Sequence changes in a nanobody designed against a bacterial DUF427 protein

The starting design was a 115-residue nanobody (VHH), modelled with its three CDR loops against a bacterial DUF427 domain-containing protein.

Target sequence: MAEHGGFSNEDHPITVEPTGRPVRVEVDGRRIAETTSASTLREAGYPPVHYVPLTDVDPALLRRSETTTYCPFKGTASYYDLVPEGGTVLTDAVWAYEEPYPGVAAIAGLVAFDPARVRTEPVGG

Starting nanobody sequence: QLQLVESGGGLVQAGGSMRLSCAASRNVYFYETGWHRQAPGKQRELVAKIILGDTDYADSVKGRFTISRDNTKNTVYLQMNSLKVEDTAVYYCAAIYYGPGSIYWGQGTQVTVSS

Predicted structure:
């Protein structure tokens, strides 16, 4: 059976820590968000994912989607479309865990962006 | 929706070699991709996986199997050398979109190793 919600530190470690630097979110070179309150999720051997507080994203850029997906380690992800002013709608380009499992509770209220279509990077230093 | 199609399976004598291919319907750069197998009466098990050039293998296949990926062809390969009867299984290609953790599976290809 799958490693369902909760705990598996030996085979699928997950940590969530403050990014500690400003994070900028860009689509086609256009900044759509910037925050000093991002958290970085590191999961198993995957690249890091920088989560941005939902409150730091202009709500006019987001449209709730009916899409959900399931991660046995983090819970159910819900999605938003990214709707840049004057730009192409990016369907399901934003995900959130509204009720994440306890081991990743720190990402509640945060969102992340599809790396294939959105550039999310820490800046400064 | 990501689609994965395996090919290259079939019958091979023990000691032989075979290469499996997995064609993805789009670029899989942001996915962990890999191969799993399921022998009769056994649970499906990871064989090999690759993400961003980092590979990992089940102990039972280390030194005999090699996973690789050609991003220009959206294709993942499994080179299987020194095949043993116990490698007989249905082999499945899998991909995980690592951020949200979505998992996609192919339909499988049969590999049969005869002595």
């Amino acid at each position: 059976m799958a490693e369902h919600g909760g705990f598996s530190n030996e085979d699928h470690p997950i940590t969530v820590e403050p990014t500690g630097r400003p994070v900028r979110v860009e689509v086609d070179g256009r900044r759509i968000a910037e925050t000093t309150s991002a958290s970085t999720l590191r999961e198993a051997g995957y690249p890091p994912v920088h989560y941005v507080p939902l409150t730091d994203v202009d709500p006019a850029l987001l449209r709730r989607s009916e899409t959900t997906t399931y991660c046995p380690f983090k819970g159910t992800a819900s999605y938003y479309d990214l709707v840049p002013e004057g730009g192409t709608v990016l369907t399901d380009a934003v995900w959130a865990y509204e009720e994440p499992y306890p081991g990743v509770a720190a990402i509640a209220g945060l969102v992340a962006f599809d790396p294939a279509r959105v550039r999310t990077e820490p800046v400064g230093g | 929706q990501l689609q994965l199609v395996e090919s290259g399976g079939g019958l091979v004598q023990a000691g032989g070699s075979m290469r499996l291919s997995c064609a993805a319907s789009r670029n899989v750069y942001f996915y962990e991709t890999g191969w799993h197998r399921q022998a009769p009466g056994k649970q499906r098990e990871l064989v090999a996986k690759i993400i961003l050039g980092d590979t990992d293998y089940a102990d039972s296949v280390k030194g005999r199997f090699t996973i690789s990926r050609d991003n220009t062809k959206n294709t993942v390969y499994l080179q299987m050398n020194s095949l043993k009867v116990e490698d007989t299984a249905v082999y499945y290609c899998a991909a995980i979109y690592y951020g949200p953790g979505s998992i996609y599976w192919g339909q499988g290809t049969q590999v049969t190793v005869s002595s």

Numbering ran sequentially along each chain, without an antibody scheme. Binder Phe30 (CDR1) rested on target Pro115 and Ala116, while binder Glu32 (CDR1), Ile51 and Leu52 (CDR2) and Tyr98 (CDR3) gathered around target Tyr46 and Pro47. Also in CDR3, binder Tyr97 hydrogen-bonded to target Asp114, and binder Gly99 and Pro100 made backbone hydrogen bonds to target Lys74 and Tyr97, respectively. All structures and binding changes were computational predictions, not experimental observations.

Design 1. When introduced into this binder, proline 100 to leucine severely impaired predicted binding. Besides its backbone bond, the proline had lain against target Trp95, whereas the variant could not be placed reliably. The rigid ring may have shaped the CDR3 turn.

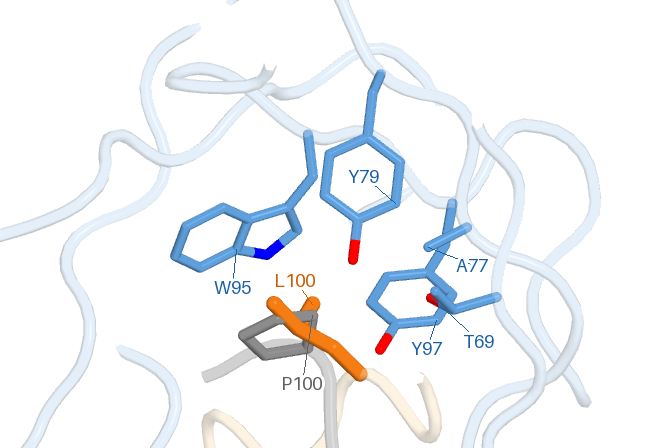
Proline 100 to leucine near target Trp95 and Tyr97, with the old side chain gray, the new one orange and target residues blue. In every panel, a dashed line is a polar contact in that particular model; the text counts only contacts that most of the models share.

Design 2. Tyrosine 98 to arginine, compared with the parent sequence (still the starting design), was predicted to reduce affinity sharply. The tyrosine had covered target Tyr46, Pro47 and Val49, and no dependable complex emerged with arginine. A flexible, charged side chain probably suited this largely nonpolar patch poorly.

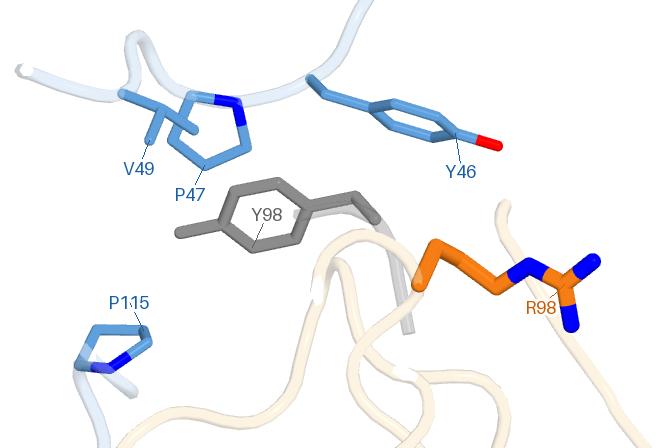
Tyrosine 98 to arginine beside target Tyr46, Pro47 and Val49.

Design 3. Computed affinity after changing proline 100 to isoleucine turned out far lower. No convincing arrangement replaced the contacts with target Trp95 and Tyr97, suggesting that hydrophobicity alone could not substitute for proline.

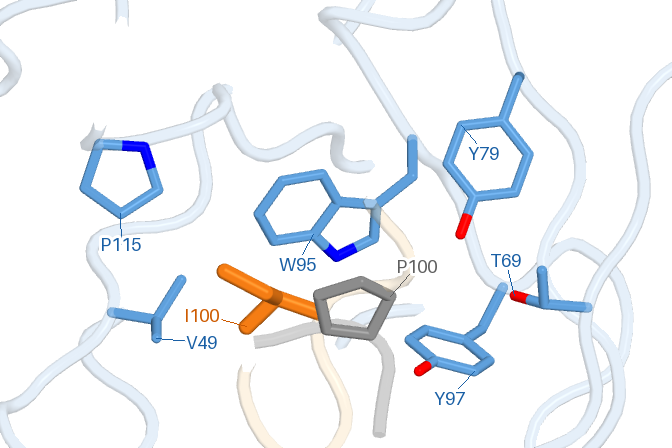
Proline 100 to isoleucine near target Tyr79, Trp95 and Tyr97.

Design 4. Introduced together, threonine 33 to methionine and isoleucine 51 to glycine improved predicted binding. Position 33 in CDR1 had no lasting target contact before or after, and glycine gave up the isoleucine's contact with target Tyr46. Binder Ile96 now met that tyrosine and binder Pro100 gained a backbone hydrogen bond to target Lys74, although binder Tyr98 left target Val49. CDR3 may have settled more favorably, but neither change could be credited alone. Both entered the parent sequence.

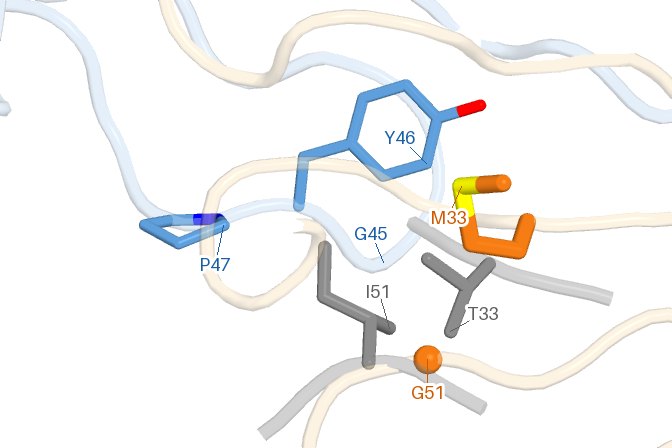
Threonine 33 to methionine and isoleucine 51 to glycine, with target Tyr46 and Pro47.

Design 5. Relative to the new parent sequence, proline 100 to glutamine was predicted to weaken affinity greatly. Proline had engaged target Lys74, Trp95 and Tyr97, while the variant's placement was uncertain. Glutamine offered neither the ring's nonpolar face nor its backbone restraint.

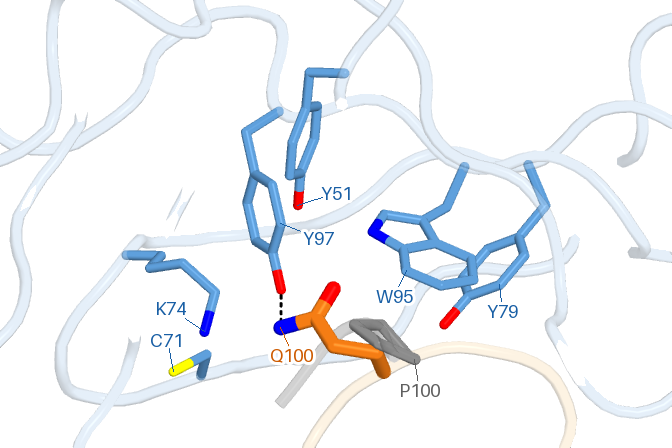
Proline 100 to glutamine among target Lys74, Trp95 and Tyr97.

Design 6. Modelled affinity after changing phenylalanine 30 to leucine came out higher. The aromatic ring had touched target Pro115 and Ala116, whereas the smaller leucine made no persistent contact, so the contacts did not explain the gain. The change was carried forward.

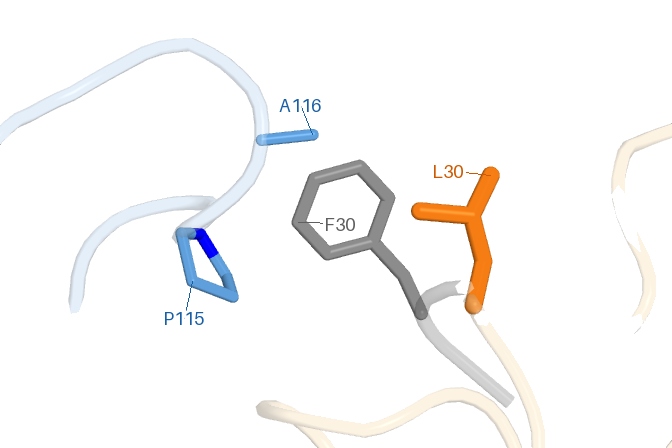
Phenylalanine 30 to leucine beside target Pro115 and Ala116.

Design 7. Introducing tyrosine 97 to phenylalanine with proline 100 to arginine strongly impaired predicted binding. The pair removed both the hydroxyl suited to target Asp114 and the ring against target Trp95, and no reliable complex was obtained. Either loss could have been responsible.

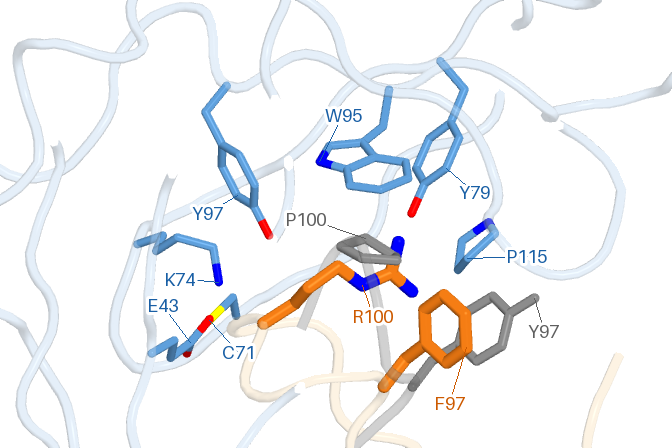
Tyrosine 97 to phenylalanine and proline 100 to arginine, laid onto the earlier pose near target Lys74, Trp95 and Pro115.

Design 8. Glutamate 32 to leucine was predicted to lower affinity far below that of the parent sequence. Glutamate had both touched and hydrogen-bonded to target Tyr46; leucine lay against target Tyr46 and Phe7 without that bond. The nanobody shifted, bringing its His36 to target Gly6 and its Leu46 and Lys49 to target Phe7. The added contacts apparently could not replace a polar anchor.

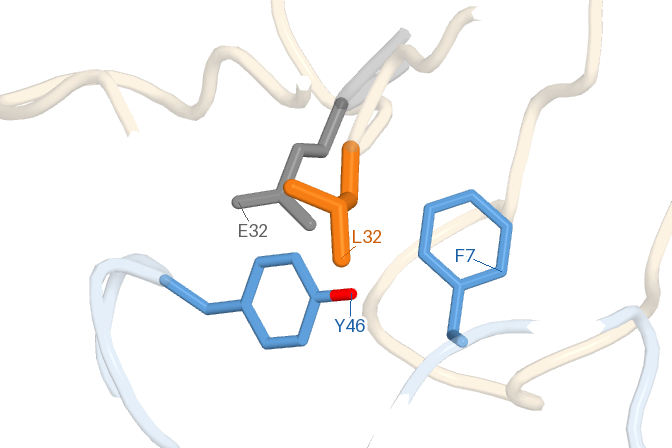
Glutamate 32 to leucine beside target Phe7 and Tyr46.

Design 9. Expected affinity after changing serine 102 to threonine was much lower. Either residue at this CDR3 position touched target Thr69, but the nanobody moved. Binder Pro100 lost its bond to target Lys74, and binder Ile103 lost both its backbone pairing with target Tyr70 and its contact with target Pro72. The extra methyl group may have hindered the close approach of the two backbones.

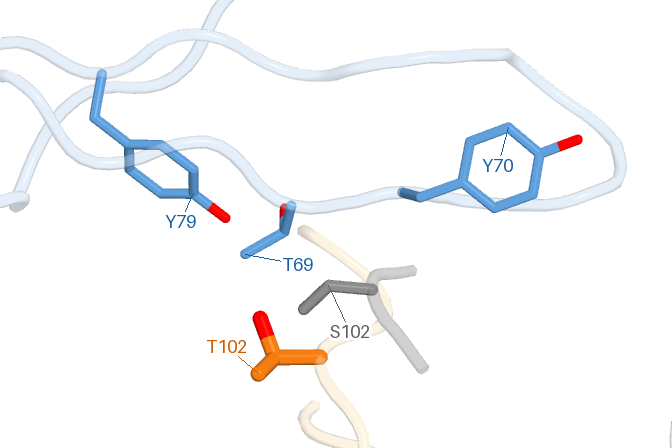
Serine 102 to threonine near target Thr69, Tyr70 and Tyr79.

Design 10. When combined in the binder, glutamate 32 to tryptophan and glycine 99 to methionine greatly impaired modelled binding. Tryptophan touched target His12, Tyr46 and Phe73, hydrogen-bonding to the histidine instead of the tyrosine. Methionine pressed against target Val49, Trp95 and Pro115, which glycine had only grazed. Despite these gains, the repositioned nanobody lost its bonds to target Asp114 and Lys74 and the contact between its Ile96 and target Tyr46. The added bulk seemingly displaced more useful interactions.

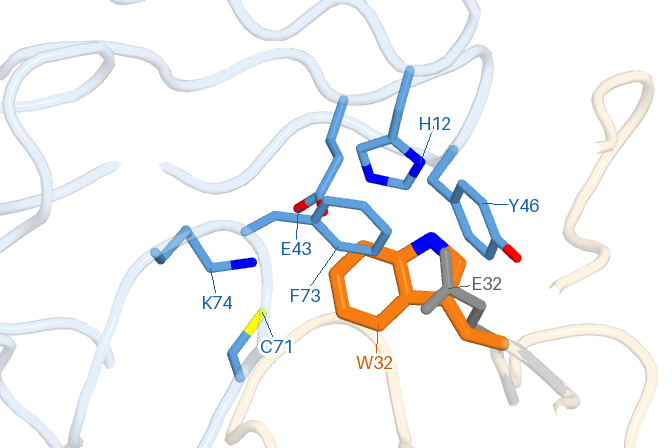
Glutamate 32 to tryptophan near target His12, Tyr46 and Phe73, with the old binder laid onto the new pose.

Design 11. Tyrosine 98 to arginine, now compared with the updated parent sequence, was predicted to reduce affinity steeply. The ring had rested on target Tyr46 and Pro47, and arginine again left the complex poorly defined, consistent with a preference for an aromatic surface there.

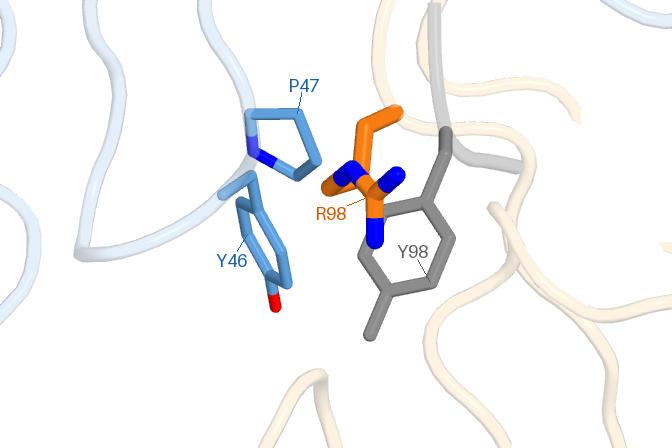
Tyrosine 98 to arginine beside target Tyr46 and Pro47.

Design 12. Predicted affinity after changing glycine 99 to tyrosine turned out far lower. Glycine had only brushed target Val49, Trp95 and Pro115, yet the variant had no trustworthy placement. Glycine's value may have lain in the backbone angles it allowed.

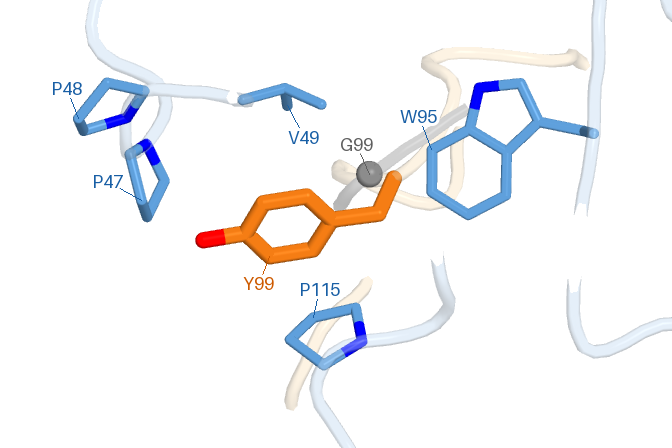
Glycine 99 to tyrosine near target Val49, Trp95 and Pro115.

Design 13. In this binder, glycine 99 to proline severely impaired computed binding. Glycine's light contact with the same nonpolar patch gave way to an uncertain arrangement. Two consecutive prolines probably restricted the loop to an unsuitable shape.

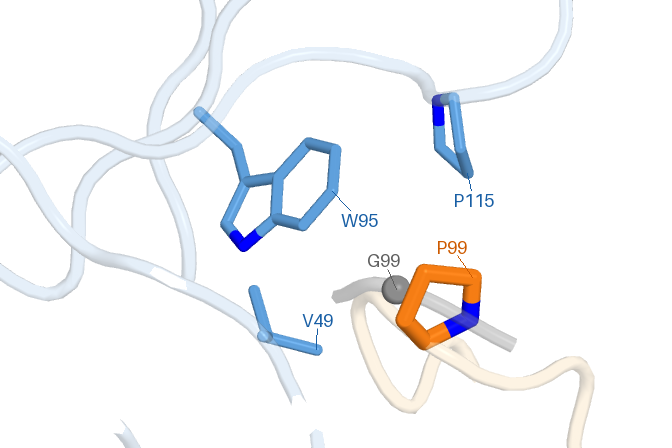
Glycine 99 to proline near target Val49, Trp95 and Pro115.

Design 14. Against the parent sequence, serine 102 to methionine was predicted to reduce affinity greatly. Serine had sat against target Thr69, while the variant could not be positioned with confidence. Together with the threonine result, this suggested little tolerance for extra bulk.

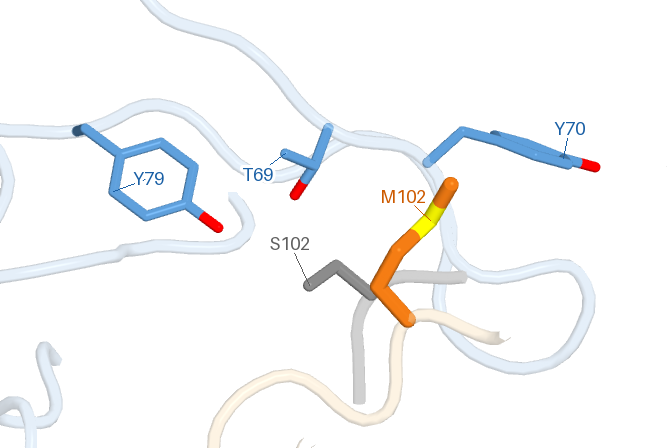
Serine 102 to methionine near target Thr69, Tyr70 and Tyr79.

Design 15. Computed affinity after changing binder tyrosine 97 to phenylalanine was much lower. Without the hydroxyl, the hydrogen bond to target Asp114 disappeared and the ring lay on target Pro115. The nanobody shifted, separating its Ile103 from target Tyr70 and Pro72. Binder Arg26 formed a salt bridge with target Asp114, and binder Leu46 and Lys49 reached target Phe7, without compensating. The hydroxyl thus appeared to help orient the whole binder.

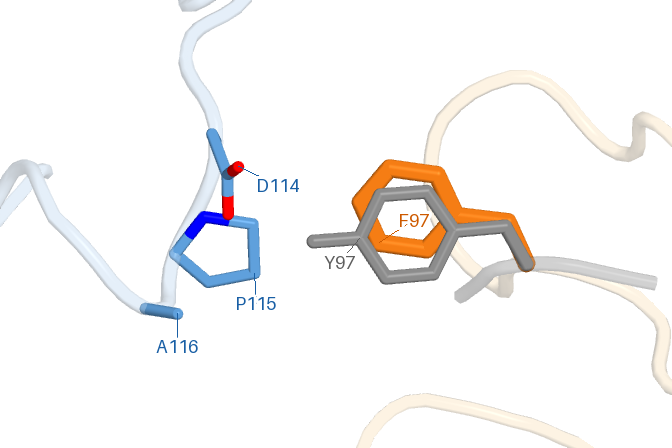
Tyrosine 97 to phenylalanine beside target Asp114, Pro115 and Ala116.

Design 16. Introduced jointly, glutamate 32 to threonine and serine 102 to arginine sharply impaired predicted binding. The original residues had met target Tyr46 and Thr69, respectively; the variant yielded no credible complex. Threonine may have been too short for the hydrogen bond, or arginine too large, but the effects were not separated.

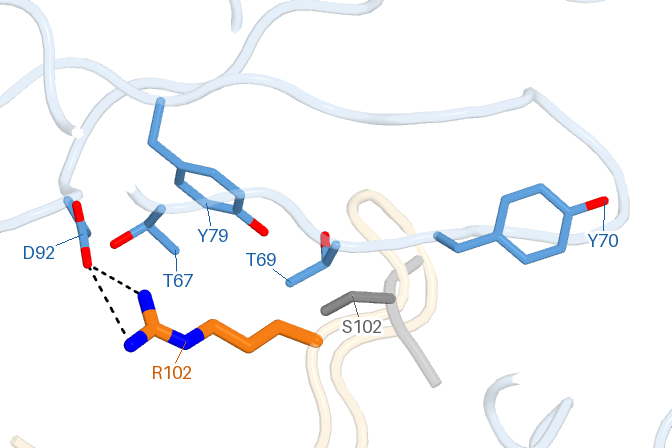
Serine 102 to arginine near target Thr69, Tyr70 and Asp92.

Design 17. Proline 100 to valine was predicted to leave affinity far below that of the parent sequence. No well-defined interface succeeded proline's contacts with target Lys74, Trp95 and Tyr97. Valine's similar size and nonpolar character pointed again to ring geometry as the likely requirement.

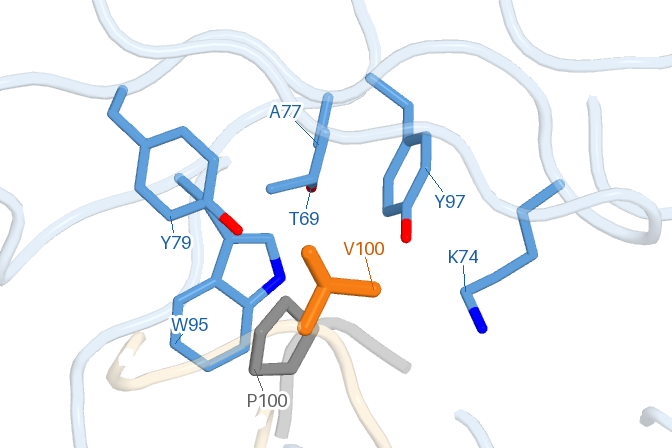
Proline 100 to valine among target Lys74, Trp95 and Tyr97.

Design 18. Modelled affinity after changing glycine 99 to methionine alone came out far lower. Methionine had reached target Val49, Trp95 and Pro115 in design 10, but here the binder's position was unresolved. Every replacement tried was consistent with the loop needing glycine's small size or flexibility.

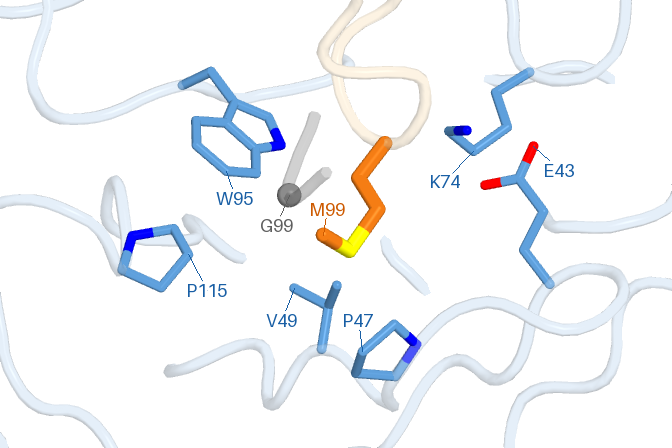
Glycine 99 to methionine near target Val49, Trp95 and Pro115.

Design 19. When introduced into CDR3, isoleucine 103 to leucine improved predicted binding. Leucine kept the contacts with target Phe7 and Pro72 and the backbone pairing with target Tyr70. Elsewhere, binder Leu30 reached target Ala116, and binder framework Arg44 met target Gly5 and formed a main-chain hydrogen bond with target Gly6. Moving the side-chain branch outward may have let the nanobody seat more closely. The change was retained.

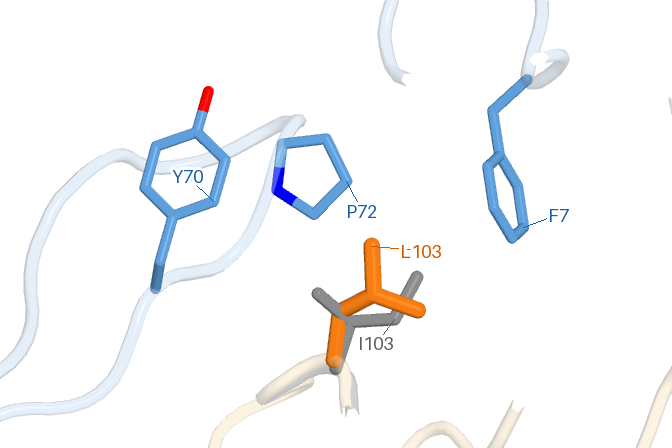
Isoleucine 103 to leucine beside target Phe7, Tyr70 and Pro72.

Design 19 was the best overall, combining phenylalanine 30 to leucine, threonine 33 to methionine, isoleucine 51 to glycine and isoleucine 103 to leucine. Its predicted binding was far better than that of the starting design, and its interface was modelled with confidence.

Final nanobody sequence: QLQLVESGGGLVQAGGSMRLSCAASRNVYLYEMGWHRQAPGKQRELVAKIGLGDTDYADSVKGRFTISRDNTKNTVYLQMNSLKVEDTAVYYCAAIYYGPGSLYWGQGTQVTVSS

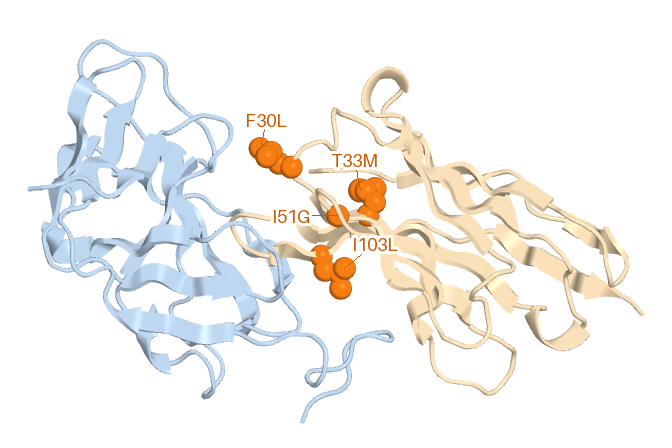
The whole final complex, with the target pale blue, the binder pale orange and side chains differing from the start as orange spheres.

Against this target, the predictions favored an interface carried by a precisely shaped CDR3. On the binder, that meant a hydroxyl-bearing Tyr97 for target Asp114, an aromatic Tyr98 for target Tyr46 and Pro47, and a Gly99–Pro100 turn against target Trp95, with backbone bonds to target Lys74 and Tyr97. They also favored a small Ser102 on the binder, followed by a nonpolar residue, leucine over isoleucine, against target Phe7 and Pro72. Outside CDR3, binder Glu32 was preferred as a hydrogen-bond partner for target Tyr46, and binder positions 30 and 51 did not need their original bulk. Binder framework His36, Arg44 and Trp105 met target Gly5 to Phe7 but were never varied. The predictions argued against altering the glycine–proline turn, placing arginine at binder position 98, enlarging position 102, or trading the hydrogen bonds at positions 32 and 97 for more nonpolar contact.